# Mutations in a nanobody directed at SsgG

The target was the Streptomyces protein SsgG: MSRPDLALNICLTLAVSSDLHVRVPVRFSYVCADPYAVQISFNITADRKVHWTFARELLAQGMKAAVGLGDIRIAPIESLLDQRFSIELEPPDGFARLEGPVAPIKAWIAKTHEVVPAGSEAGLVDIDRFLEEILTS

The starting nanobody, numbered sequentially rather than by an antibody scheme, was: QVQLVESGGGLVQAGGSLRLSCAASGFTFPPFFMAWYRQAPGKEREWVAAISVFDGETKYADSVKGRFTISRDNAKNTVYLQMNSLKPEDTAVYYCYVYSFRGYWGQGTQVTVSA

Modelled complex:
């Protein structure tokens, strides 16, 4: 059985002020072993990462309309040229607002749906191995 | 816990140079970027220069381009501002700023440029 990991490496923009925008490299990750979730990661050093894990559906909905759950809020942004989105992250003592283009995110989400369609995530549970562990122990 | 310690300010004649330093420590999350701001008497604090922790990209306010250079020492978590061709209008308190999901400010160091 194929279990491809899907990743998107993209630069998002941290808007500090009207005159200061900082490009932030981020990685979106999807693995079939956790089929309901996606991860956004910041690779700050070789041995230190900052990441959030959240529902794939939350990311998909956030490209279309404002949504939020816990310390993550995602919304589209009005733009004359390209569709853009914001993602707001609120760790306990902080806040970051990152902005980027919708099109690469939508395309990447669509790729994750090609590998694991919405509604078929439960089919990745190895029911035979689970039953074997129960029956033999 | 977070500490930002600036140094290197002082009095200098127009056309002179100064190098500011800011040592940063005590962060829960590693910084995203480090920057310098300045505030002249009676004016709002303004951004001067920034450097990305991720790729070392630098950005400058138009008023200092070509004269100021921001750099950092990854091993020491220290940011520097080399200020050349100083003008009286560069007179201000210069503040170190570090962003790590929230902003942290240094105490400020005075730079005075005499005519």
């Amino acid at each position: 059985m194929s279990r491809p990991d899907l990743a998107l490496n993209i630069c998002l923009t941290l808007a500090v002020s009207s005159d200061l925008h900082v490009r932030v490299p981020v990685r979106f990750s999807y693995v079939c072993a956790d089929p309901y979730a996606v991860q956004i990661s910041f690779n700050i050093t070789a041995d230190r990462k900052v990441h959030w894990t959240f529902a794939r559906e939350l990311l998909a909905q956030g490209m279309k309309a404002a949504v939020g759950l816990g310390d993550i809020r995602i919304a589209p942004i009005e733009s004359l040229l390209d569709q853009r989105f914001s993602i707001e992250l609120e760790p306990p003592d902080g806040f970051a607002r990152l902005e980027g283009p919708v099109a690469p995110i939508k395309a990447w989400i669509a790729k994750t749906h090609e590998v694991v369609p919405a509604g078929s995530e439960a089919g990745l549970v190895d029911i035979d191995r689970f039953l074997e562990e129960i029956l033999t122990s | 816990q977070v500490q930002l310690v600036e140094s290197g300010g002082g009095l200098v004649q127009a056309g002179g140079s100064l190098r500011l330093s800011c040592a940063a420590s005590g962060f829960t999350f590693p910084p995203f970027f480090m920057a310098w701001y300045r505030q002249a008497p009676g004016k709002e604090r303004e951004w001067v220069a920034a450097i990305s922790v991720f790729d070392g990209e630098t950005k400058y306010a138009d008023s200092v381009k070509g004269r100021f250079t921001i750099s950092r020492d990854n091993a020491k978590n220290t940011v520097y501002l080399q200020m050349n061709s100083l003008k009286p209008e560069d007179t201000a308190v210069y503040y170190c700023y570090v962003y790590s999901f929230r902003g942290y400010w240094g105490q400020g160091t005075q730079v005075t440029v005499s005519a």

Nothing was measured experimentally; all structures and binding effects are computational predictions.

## Step 1: F54W

Carrying F54W in CDR2, the binder was predicted to bind like the parent sequence, which was kept. F54 had rested against target V24, P25 and I44, and the tryptophan retained those contacts while also reaching target F42. There was apparently room for a larger ring, but little to gain from it.

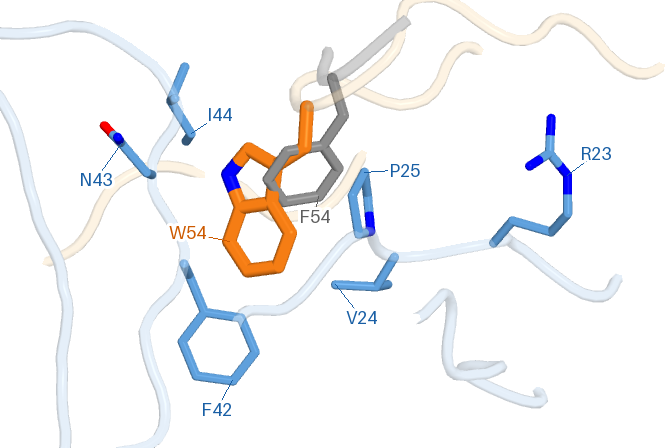
F54W beside target V24, P25, F42 and I44, with the old side chain in gray, the new one in orange and target residues in blue. Each close-up shows one of several predicted models, with close polar atoms joined by dashes; the text goes by what most predictions agree on, which may be fewer bonds.

## Step 2: F29Y

The F29Y variant's predicted affinity for SsgG increased, and it became the parent sequence. This CDR1 ring lay against target V50 and P91 both before and after the mutation. A hydroxyl can suit a ring whose edge faces solvent, but no new hydrogen bond to the target appeared, and the contacts left the gain unexplained.

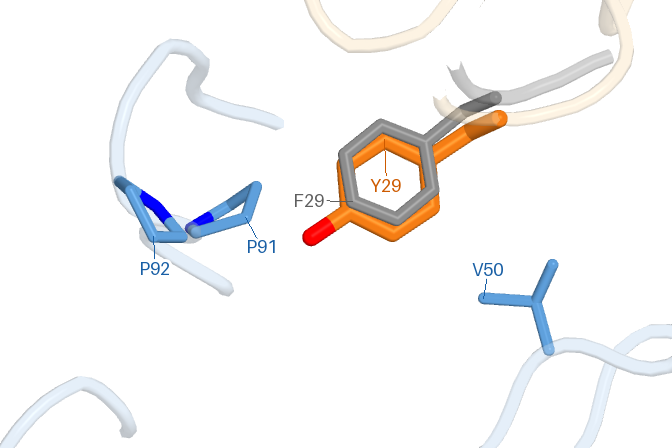
F29Y with target V50, P91 and P92.

## Step 3: F54Y

In our computational screen, F54Y was predicted to weaken binding, and it was dropped. The phenylalanine had touched target V24, P25 and I44, whereas the variant could not be placed reliably on SsgG. A hydroxyl may be costly among those nonpolar side chains, though there was no trustworthy model in which to check this.

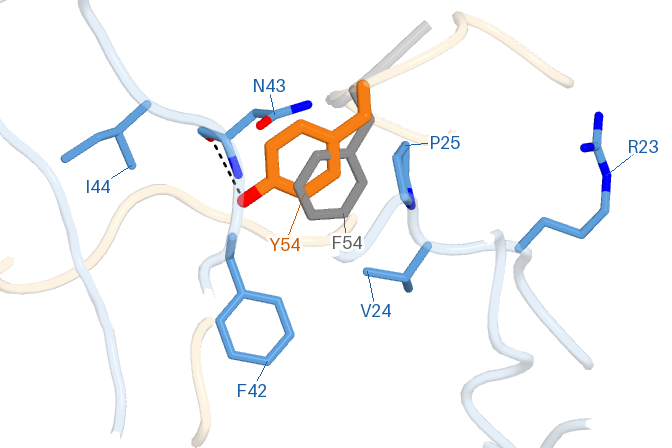
F54Y with target V24, P25, I44 and their neighbors.

## Step 4: P31I

With P31I in CDR1, the binder was expected to bind better than the parent sequence, and the mutation was carried forward. P31 had only grazed target I44, and the isoleucine made no persistent contact at all.

The changes lay elsewhere. Binder P30 picked up target F42, binder F32 reached target L14, and binder F54 traded target V24 and I44 for C11. Binder K59 lost a hydrogen bond to the backbone of target H21. Since proline restricts the backbone, replacing it may have let the loop settle differently on the hydrophobic surface.

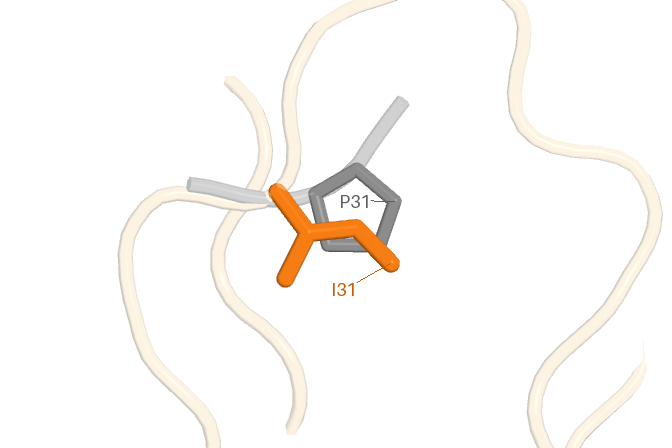
P31I, with no target residue near enough to be drawn.

## Step 5: Y29W, F33M and K59H

With Y29W, F33M and K59H together, computed affinity fell sharply, and the parent sequence stayed. Y29 had contacted target V50, W52 and P91. F33, also in CDR1, had covered target L14, V16, L20 and V22, while K59 in CDR2 leaned on target L20. The variant had no dependable binding pose. Losing the flat ring over that aliphatic patch was a plausible cause, but the mutations could not be separated.

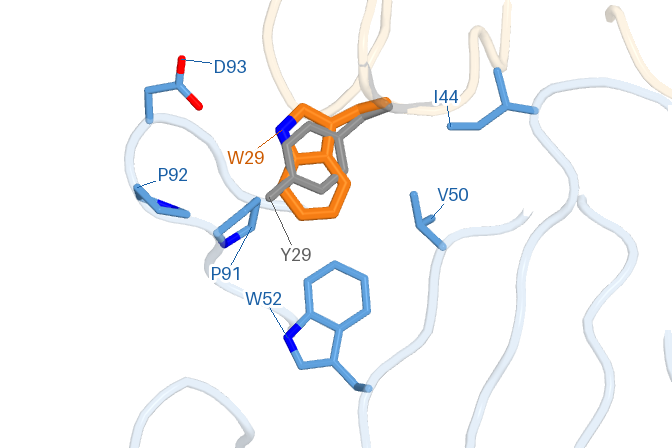
Y29W with nearby target residues, including V50, W52 and P91.

## Step 6: F101L

F101L, in CDR3, was predicted to weaken binding greatly and was discarded. F101 had fitted against target W52, P91 and A96, with a main-chain hydrogen bond to the backbone of target F95. Leucine preserved the bond but, of those packing partners, kept only W52. Binder P30 also lost target F42, and binder F54 lost target R23. Hydrophobicity alone seemed insufficient at this site, which probably needed the reach and broad face of the ring.

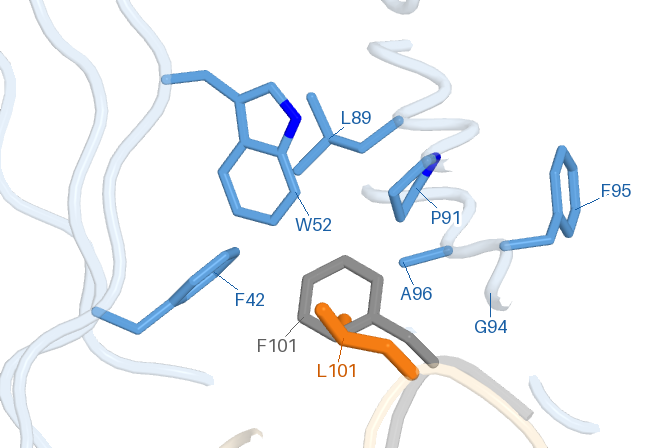
F101L among target W52, L89, P91, F95 and A96.

## Step 7: P30M, S52N and Y99F

Carrying P30M, S52N and Y99F, the binder was modelled as binding better than the parent sequence, and all three were kept. M30 touched target F42, I44 and V50, as the proline had. In CDR2, S52 had scarcely reached target V22, whereas N52 packed against it and hydrogen-bonded to the backbone of target R23. In CDR3, F99 gave up the tyrosine's hydrogen bond to the backbone of target F95, but held target L14 and added A96.

Elsewhere, binder F54 exchanged target C11 and R23 for V24, and binder F101 gained target G94. An amide is a natural partner for a strand's exposed backbone, but this step alone could not apportion the credit.

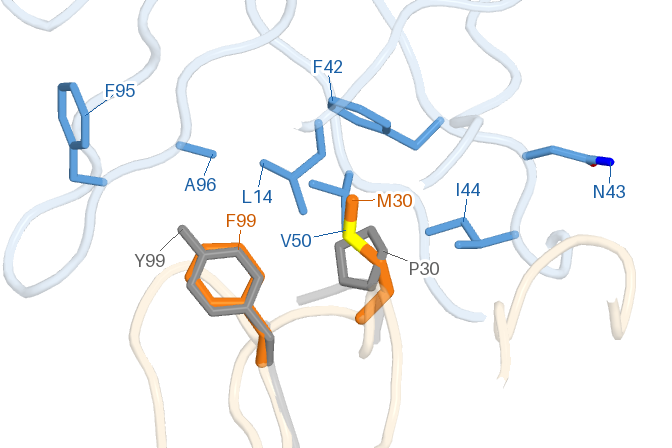
P30M and Y99F with target L14, F42, I44, V50, F95 and A96.

## Step 8: F33N

The F33N variant's predicted affinity decreased steeply, so F33 stayed. Its ring had spanned target L14, V16, L20 and V22, and with asparagine there, no convincing complex emerged. A small polar amide would cover these strand residues poorly and find no hydrogen-bond partner among their side chains, which probably explained the loss. It also made F33M a stronger suspect in step 5.

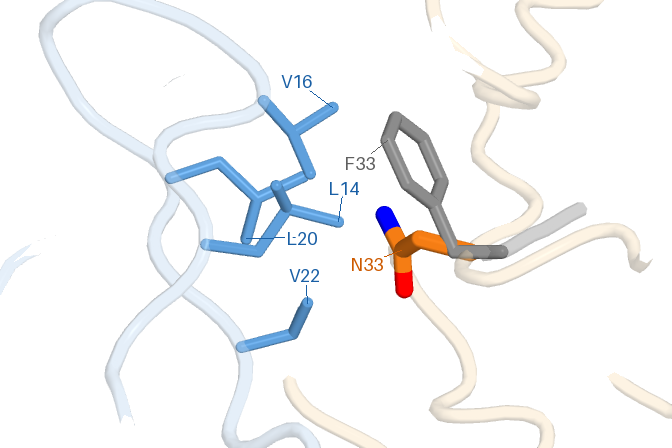
F33N with target L14, V16, L20 and V22.

## Step 9: M30P, F32I and F99W

In the screen, M30P, F32I and F99W were together predicted to weaken binding severely, and none was retained. P30 kept target F42 and V50 but touched N43 in place of I44. F32, in CDR1, had bridged target L14 and V24, while isoleucine reached only L14. W99 met target L14 and A96, just as F99 had.

Binder A50 also lost target L20. A hydrogen bond from binder K59 to the backbone of target H21 and a contact between binder F101 and target F42 did not make up the deficit. Thinner hydrophobic coverage may have been responsible, though no single mutation could be blamed.

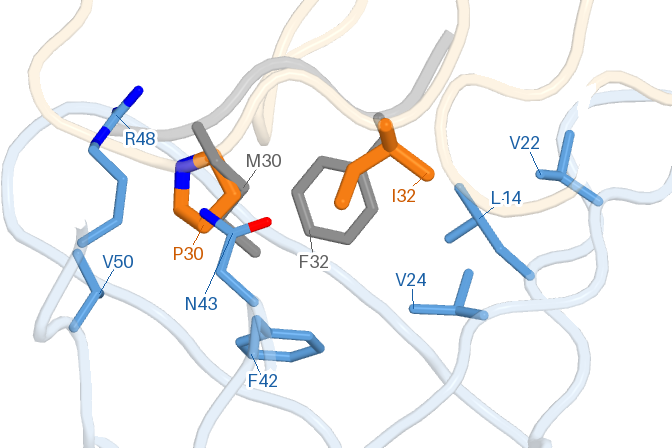
M30P and F32I with target L14, V24, F42, N43 and V50.

## Step 10: Y29F, M30P and I31P

With Y29F, M30P and I31P, which restored the starting CDR1, the binder was expected to bind worse than the parent sequence, and the set was rejected. F29 touched target V50 as well as P91, and position 31 remained out of steady contact. P30 lay against target I44 and R48, where methionine had covered F42, I44 and V50. The result supported the remodelled loop as a whole, perhaps because it seated residue 30 on more hydrophobic surface.

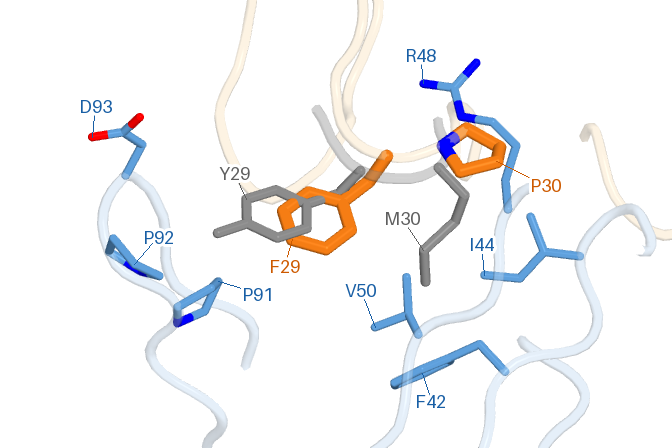
M30P and Y29F with target F42, I44, R48, V50 and P91.

## Step 11: M30E, F54R and F101H

Computed affinity dropped greatly with M30E, F54R and F101H, leaving the parent sequence in place. M30 had contacted target F42, I44 and V50, and F54 had contacted target V24 and P25. F101 had nestled among target W52, L89, P91, G94, F95 and A96. The variant found no reliable pose. Each mutation put a charged or polar group at a largely nonpolar site, so the cost of shedding water was a likely shared cause.

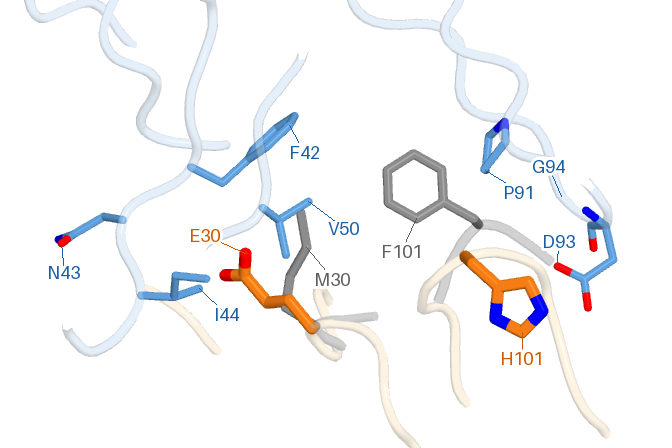
F101H and M30E, with the variant superimposed on the parent's pose, near target F42, I44, V50 and P91.

## Step 12: N52S

N52S was predicted to weaken binding greatly, and the asparagine stayed. Serine merely brushed target V22 and R23, losing both the packing against V22 and the hydrogen bond to the R23 backbone. This reversion isolated one mutation from step 7 and showed that N52 mattered in the modelled complex. Serine can form hydrogen bonds too, but was presumably too short to make this one.

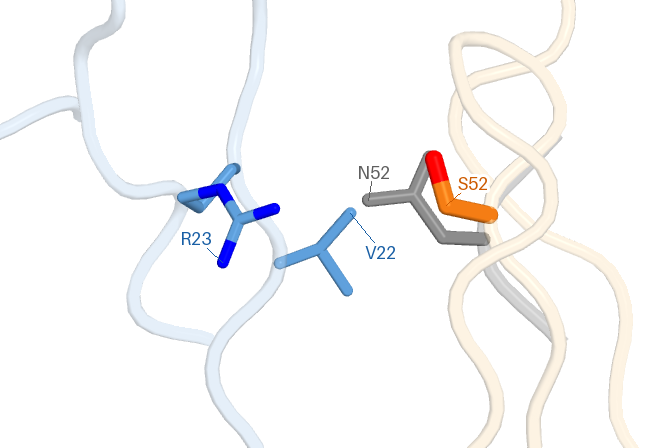
N52S beside target V22 and R23.

## Step 13: D55I

Carrying D55I in CDR2, the binder was predicted to bind much like the parent sequence, so D55 was retained. Its salt bridge to target R23 gave way to packing against the same arginine. The charge pair may have been worth little, as is common near solvent, or the new packing may have compensated. Binder E57 also offered that arginine another acidic partner.

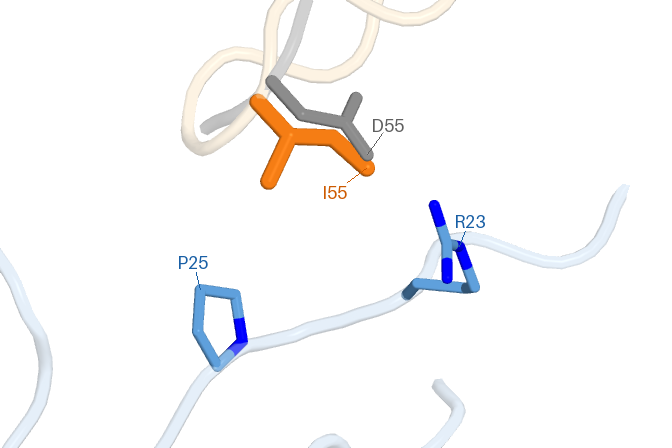
D55I beside target R23 and P25.

## Step 14: F27Y, Y29W and M30L

Predicted affinity was maintained with F27Y, Y29W and M30L, all in CDR1, and the parent sequence was unchanged. Neither ring at position 27 engaged the target consistently. W29 kept target P91 and added V50, while L30 kept target F42 and I44 but let go of V50. One side chain may have covered for the other. Tolerance of W29 here also suggested that it was not the main problem in step 5, although its neighbors differed.

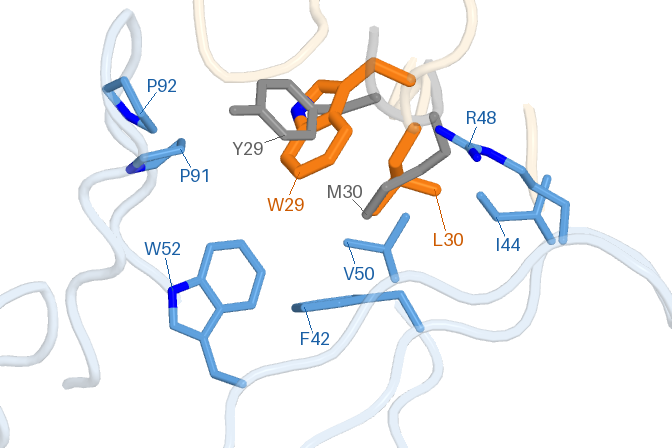
M30L and Y29W with target F42, I44, V50, W52 and P91.

## Step 15: F54Y

Screened on the current parent sequence, F54Y was again predicted to weaken binding and was not kept. This time the variant could be placed, and tyrosine touched target V24 and P25 just as phenylalanine had, so the contacts gave no explanation. Because the bulkier tryptophan had been tolerated in step 1, an unsatisfied hydroxyl seemed a likelier cause than size.

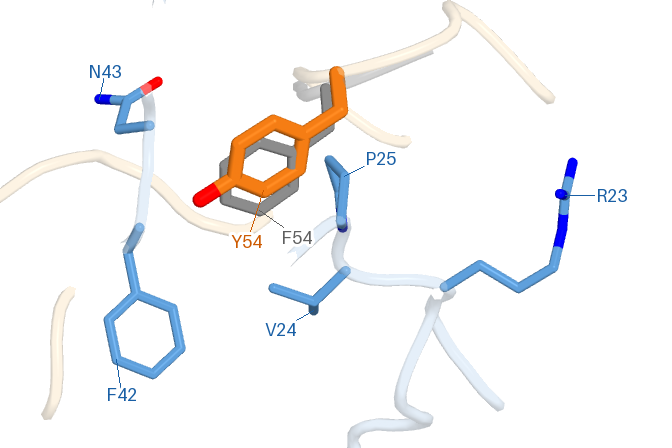
F54Y with target R23, V24, P25, F42 and N43.

## The design carrying F29Y, P30M, P31I, S52N and Y99F

The best design was the one reached in step 7, predicted to bind far better than the starting nanobody through a confidently modelled interface.

Its sequence was: QVQLVESGGGLVQAGGSLRLSCAASGFTYMIFFMAWYRQAPGKEREWVAAINVFDGETKYADSVKGRFTISRDNAKNTVYLQMNSLKPEDTAVYYCYVFSFRGYWGQGTQVTVSA

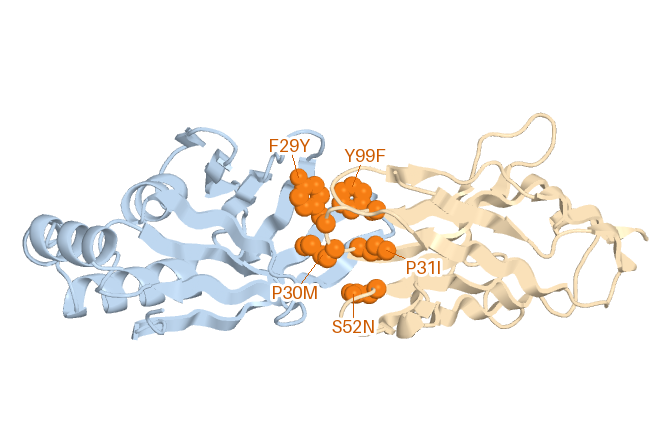
The whole final complex, with SsgG in pale blue, the binder in pale orange and side chains that differ from the start as orange spheres.

## What SsgG wants from a binder

The predictions favored broad hydrophobic coverage of the target's strands, with well-placed hydrogen bonds to its backbone. Single mutations made the clearest case for three binder positions: phenylalanine at 33 over target L14, V16, L20 and V22; phenylalanine at 101 against target W52, P91 and A96; and asparagine at 52, reaching the backbone of target R23.

Around these, the models preferred tyrosine to phenylalanine at binder position 29, isoleucine to proline at 31, and a ring without a hydroxyl at 54. Methionine or leucine at 30 and phenylalanine at 32 and 99 also suited the surface, although that evidence came only from combined mutations. The salt bridge from binder D55 appeared replaceable.

The predictions argued against shrinking the central aromatic side chains, putting polar or charged groups on the hydrophobic patches, and restoring the starting CDR1 with its consecutive prolines. An added contact alone was no assurance of better predicted binding.